# Shaping a minibinder against a Nocardia AMP-binding protein

The surface covered by this binder lay on an AMP-binding protein from Nocardia, where a loop rich in proline and other nonpolar residues ran beside two short helical stretches. Acidic side chains bordered the patch. The binder was a 64-residue miniprotein containing helices and three strands.

Target sequence, possibly one domain of the protein: MSTDSVAAVRGWLAHPSLETGVYLADEADGWDYRSYADLADLTWSVAAVLRARGLTGGDGACVIMPTGFSCVAAFYAVWACGGVFTPVAPPMFGDLTQYVEHVAAILAQADPRLVVTSPDFEPLVRQAMMAAGRVDEPVVIGGAESPAELAVGGRVFAVAGECALLQFTSGSTGTPRGVRVSWPNLA

Starting binder sequence: SYVDDLKKLAKKHGVKLKIIKIPSSDEDDPIIFMFVDKDGNFLVGFSSEDISIEEIDKKIEELQ

Computed backbone of the complex, before any changes:
């Protein structure tokens, strides 16, 4: 396992730019902008929450959130904790009961340490977690509770395992299949 | 309107209607209609206006 590949992916979090950043389309047909420093602040706050919930190096975290700064912060927070990021697409069309069953199948296969979501999706995600036989609560990012302040030494990268990403794809029958991506392949 | 009818169903059954717009790079952003009970538990939901008000009413009744 190459520490250079891990640093290539997440290392910017240590020294984020104050002067450059990311533009994302917002719901009001405009562009929402955050500097890399702002994004890093959010990322480390989320990482503190994930760490407090027991995420450690090599552990999986499924992230089920709409595209946005919170979603970006969530997956970099997983990587800052040395975890395996598993993206799960939000519902697009059709019956949400079928979506719940699909997510439950992914959760059963991935068996993540944590499931991360947004307030809007929390009811669906709770249902999927119950259907997968889980008894834990999801981590909800972007809710009414403010992110915890960063603890002393909280901006410390956890040691990563071999895997960076576990990505599920639909087969020709719609059955999800997991693909594991290492840090060198991701970088 | 369809949304007004869904709101009436939510009131009838004592449940909450959540309307969620999902940002997309494609043409139209999908809209999700989701009914949750007073405790926040998911009951039924969908991402199109194809399902009739009567069918939704029946599904909520069965899950309560």

All structures and outcomes here were computed, and none was confirmed by experiment.

In the starting model, binder I22, P30 and I32 lay along the target's P90–M92 segment, while binder M34, V36 and F42 gathered around the target helix bearing P123. The binder's third strand made backbone hydrogen bonds from G45 to target L96 and from S47 to target G94. Each variant was built from, and compared with, the best design so far, called the current lead.

## 1. M34Q+F42L

The M34Q+F42L variant was predicted to lose much of its affinity. Binder M34, on the second strand, had rested against target P123 and L124, while binder F42 reached from a loop to target L96, V100, P123, L124 and Q127. The variant could not be placed reliably. Adding polarity and removing a ring probably weakened this nonpolar cluster, although the two effects could not be separated.

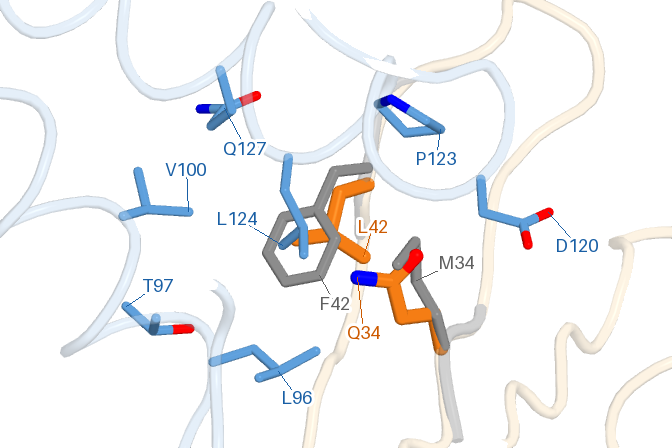
M34Q+F42L laid onto the current lead's pose near target L96, V100, P123, L124 and Q127, with old side chains gray, new ones orange and target residues blue. These views use one predicted model apiece and draw its polar contacts as dashes; some don't hold up in repeat predictions, and the text doesn't count them.

## 2. P30L+F42L

P30L+F42L was classified as strongly affinity-reducing in the prediction. Binder L30, in a loop, kept proline's contact with target M92 and added P91, but binder L42 no longer reached target L96 or V100. The hydrogen bonds from binder G45 to target L96 and from binder S47 to target M92 also disappeared. With F42L shared by both variants so far, the lost reach of the ring was the likeliest cause.

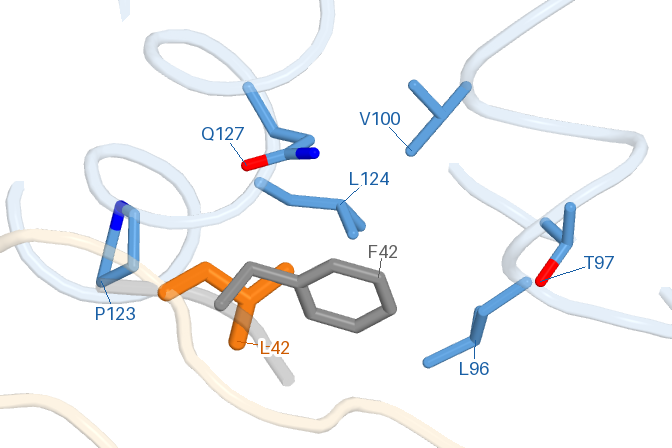
F42L beside target L96, V100, P123, L124 and Q127.

## 3. G45R+S47T

The modelled grip of the G45R+S47T variant loosened greatly. Both binder positions had paired the third strand with the target backbone, and no dependable arrangement emerged after the change. Glycine permits a close approach that arginine may have blocked, though the branched threonine could also have interfered.

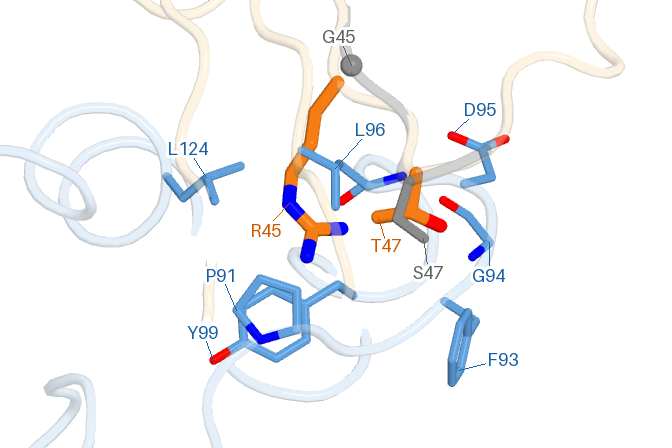
G45R+S47T laid onto the current lead's pose near target F93, G94, D95 and L96.

## 4. I22M+S47A

I22M+S47A was predicted to be favorable for binding. At binder loop position 22, methionine retained target P90 and F121 and exchanged P91 for P66. Binder A47 gave up serine's side-chain hydrogen bonds to the backbone of target M92, F93 and G94, yet stayed against F93 and kept its backbone bond to G94. Binder P23 also gained target P66, and binder I32 gained target F121.

A flexible methionine may have fitted the nonpolar surface better, and a hydroxyl that must shed water to form its bonds can be worth little. Neither substitution was tested alone, and both were carried forward in the current lead.

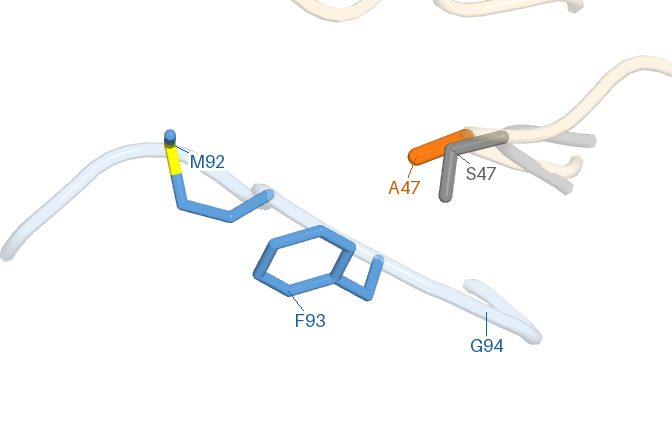
S47A beside target M92, F93 and G94.

## 5. S25W+F46Q

For S25W+F46Q, the computed call was worse. Binder loop residue S25 had only brushed target A25, and tryptophan found no stable partner. On the third strand, binder F46 had grazed target G94, D95 and L96, whereas Q46 settled against G94. Binder K59 gained a salt bridge to target D95, but binder I32 lost target F121. The phenylalanine may have supported the binder's own fold, though these contacts left the cause uncertain.

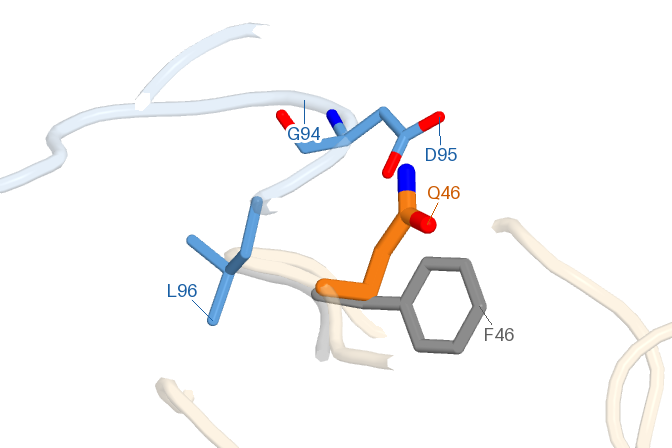
F46Q beside target G94, D95 and L96.

## 6. M22V+I32Y

The M22V+I32Y variant was expected to suffer a large loss of affinity. The shorter binder V22 kept target F121 but lost P66 and P90, and binder P23 also parted from target P66. On the second strand, binder Y32 retained target P91 and F121, added L96 and hydrogen-bonded to the P91 backbone. These additions did not rescue the variant, perhaps because valine left a gap or the bulky tyrosine shifted the fit.

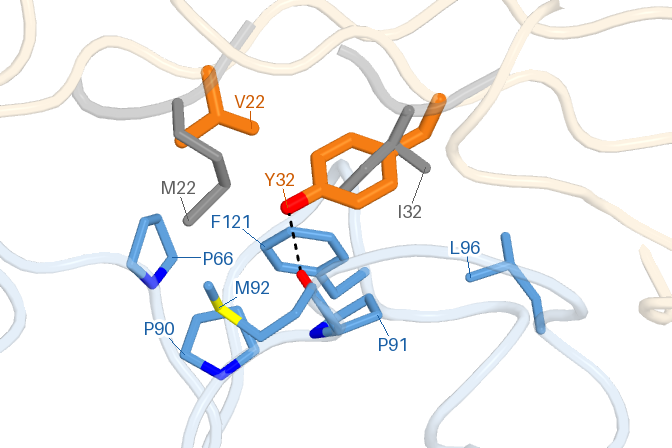
M22V+I32Y among target P66, P90, P91, L96 and F121.

## 7. I20L+F33Y

The prediction classified I20L+F33Y as roughly affinity-neutral. On the binder's first strand, L20 met target D120 and F121 just as isoleucine had, and second-strand position 33 remained at the fringe of target L96. New contacts from binder A47 to target P91 and from binder S48 to the target M92 backbone brought no clear benefit. These conservative substitutions appeared tolerated but were not kept.

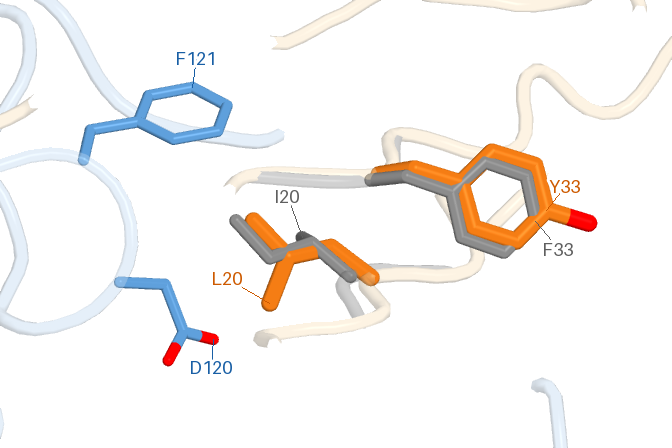
I20L+F33Y with target D120 and F121.

## 8. F46I+K59L

The predicted grip of the F46I+K59L variant loosened sharply. Binder F46 and K59, the latter on the second helix, had made only glancing contact around target D95, and the variant had no trustworthy placement. Such light contacts did not explain the loss; a disturbance of the binder's internal packing was one possibility.

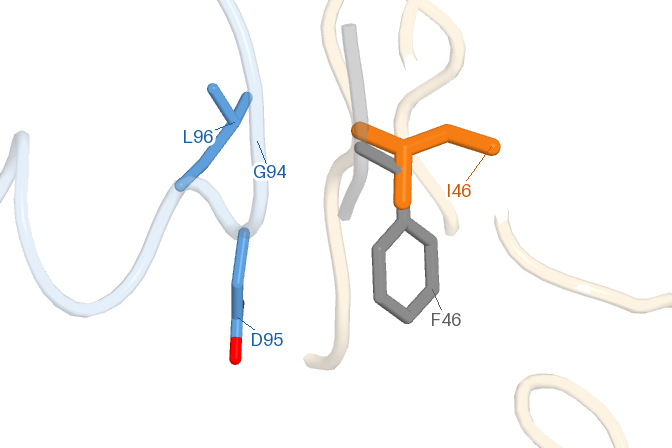
F46I near target G94, D95 and L96.

## 9. D29S+F42Y

D29S+F42Y was computed to be highly unfavorable for binding. Binder loop residue D29 had no lasting target contact, whereas binder F42 sat among target L96, V100, P123, L124 and Q127. The variant's binding geometry was unresolved. Tyrosine preserves the ring but adds a hydroxyl, which may have been crowded or left without a partner in this mostly nonpolar site.

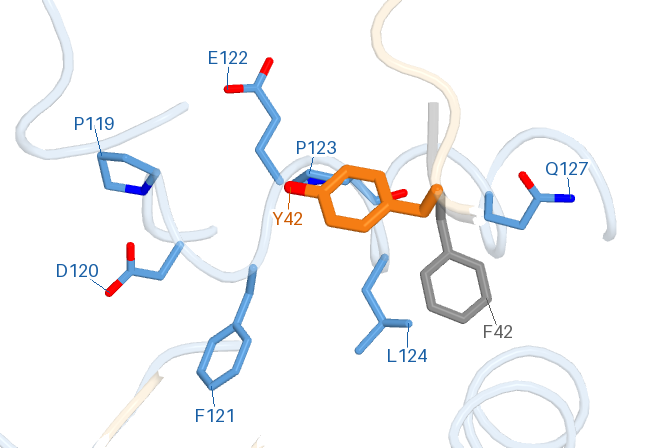
F42Y laid onto the current lead's pose near target F121, P123, L124 and Q127.

## 10. I32M+F42D

For I32M+F42D, the predicted call was far worse. Binder I32 had lain against target P91 and F121, and binder F42 had bridged the two target helices. No convincing complex was obtained. Burying aspartate's charge among nonpolar side chains would be costly, consistent with the other replacements of F42, although I32M may have contributed.

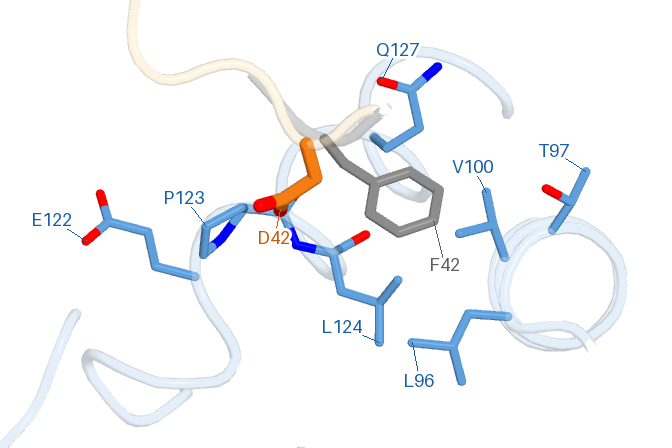
F42D laid onto the current lead's pose near target L96, V100, P123, L124 and Q127.

## 11. P23R+G45L

The P23R+G45L variant was predicted to lose a great deal of affinity. Binder loop residue P23 had touched target P66, and binder G45 had bonded to the target L96 backbone. The variant's position on the target was uncertain. As with G45R, a large side chain may have prevented the backbones from meeting, but this pair alone could not exclude an effect of P23R.

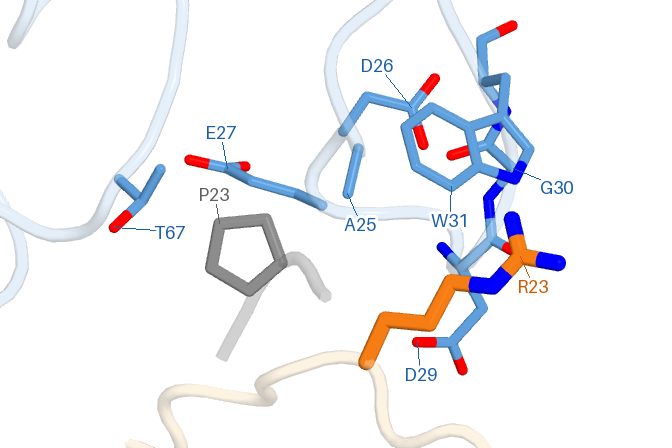
P23R laid onto the current lead's pose near target A25, D26, E27 and T67.

## 12. P23K+G40D

P23K+G40D was classified as affinity-enhancing in the model. Binder K23 traded proline's contact with target P66 for contacts with D26 and E27, including a hydrogen bond to the D26 backbone. Binder loop position 40 still only skimmed target P123. Meanwhile, binder M34 gained target L96 and binder M22 lost target P66.

A long, positive side chain plausibly suited this acidic edge, though its effect was not isolated from G40D. Both substitutions joined the current lead.

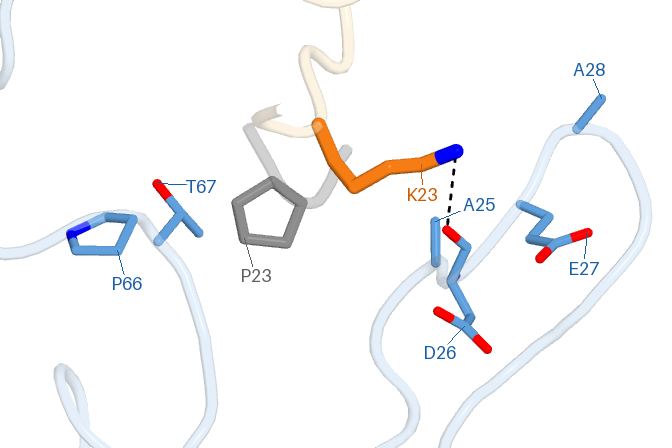
P23K beside target D26, E27, A28 and P66.

## 13. D40E+L43D

The computed grip of the D40E+L43D variant loosened severely. Binder D40 and L43 had been marginal neighbors of target P123 and T97, respectively, and the variant could not be positioned with confidence. The old contacts offered little explanation. Aspartate is poorly suited to strands, so L43D may have unsettled the binder's third strand next to F42.

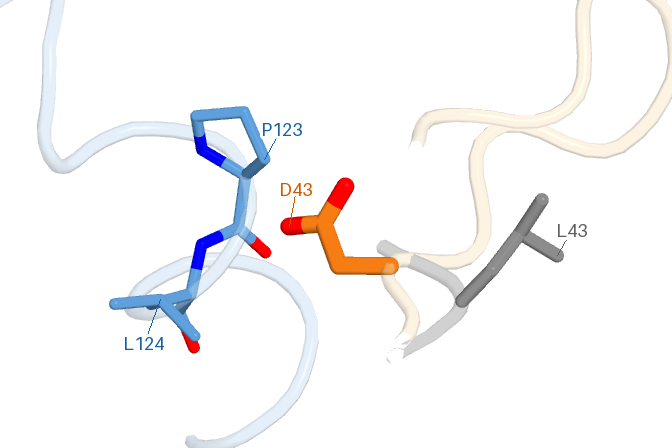
L43D laid onto the current lead's pose near target P123 and L124.

## 14. K21Y+P30V

K21Y+P30V was predicted to be about neutral for binding. Neither lysine nor tyrosine at binder position 21, on the first strand, engaged the target steadily. Binder V30 met target M92 as proline had, and binder M22 regained target P66. This tolerance at position 30 supported the suspicion that F42L had driven the loss in variant 2. The current lead was unchanged.

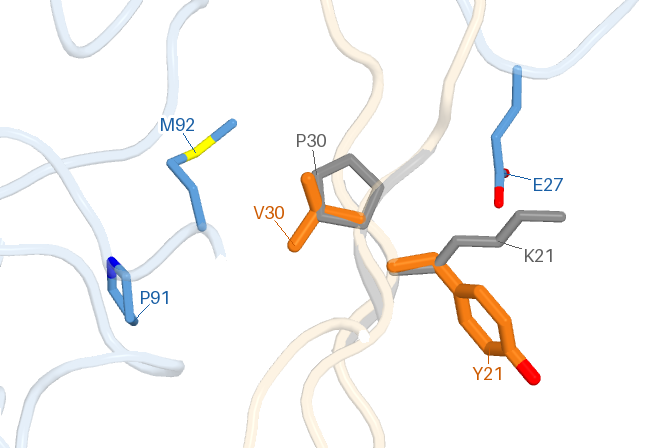
K21Y+P30V with target E27, P91 and M92.

## 15. K23R+E49D

For K23R+E49D, the modelled call was no clear difference. Binder R23 lost lysine's contacts with target D26 but formed a salt bridge with E27, while binder loop position 49 stayed against target F93. Either positive residue seemed to suit the acidic edge, pointing to G45L as the likelier problem in variant 11. Neither substitution was retained.

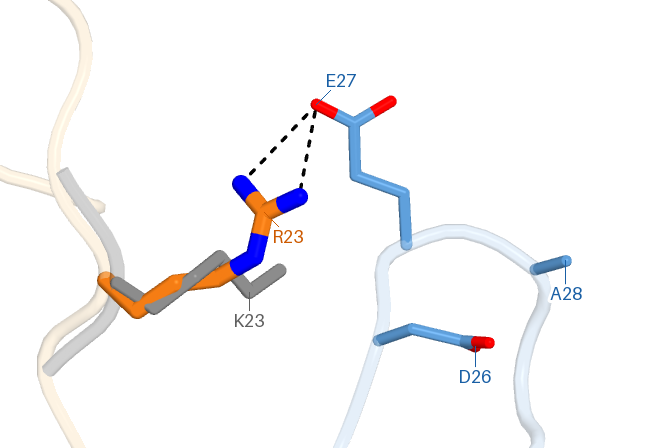
K23R beside target D26, E27 and A28.

## The final design and what the target wants

The best design was variant 12, carrying I22M+P23K+G40D+S47A. It was predicted to bind far better than the start, and its interface was modelled with confidence.

Final binder sequence: SYVDDLKKLAKKHGVKLKIIKMKSSDEDDPIIFMFVDKDDNFLVGFASEDISIEEIDKKIEELQ

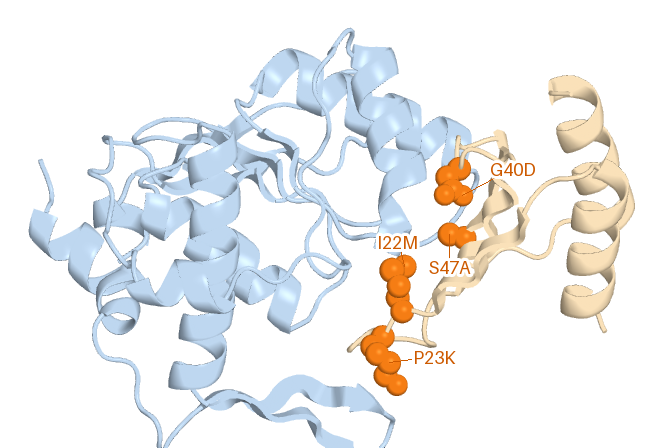
The whole final complex, with the target pale blue, the binder pale orange and side chains that differ from the start as orange spheres.

The predictions favored a nonpolar center, with binder F42 spanning the target helices, M34 and V36 beside target P123, and I32 against target P91 and F121. They also favored close backbone pairing with target G94 and L96, with glycine at binder position 45 and a small residue such as alanine at 47. Toward the edge, the preferred designs had methionine at binder position 22 and lysine or arginine at 23, facing target E27. Binder position 20 accepted isoleucine or leucine, and position 30 proline or valine.

The predictions argued against replacing binder F42, even with tyrosine, and against bulk at 45. More tentatively, they disfavored valine at 22, tyrosine at 32, polar residues at 34 or 43, and the loss of F46 despite its slight target contact. Because substitutions always came in pairs, each of these preferences remained an inference.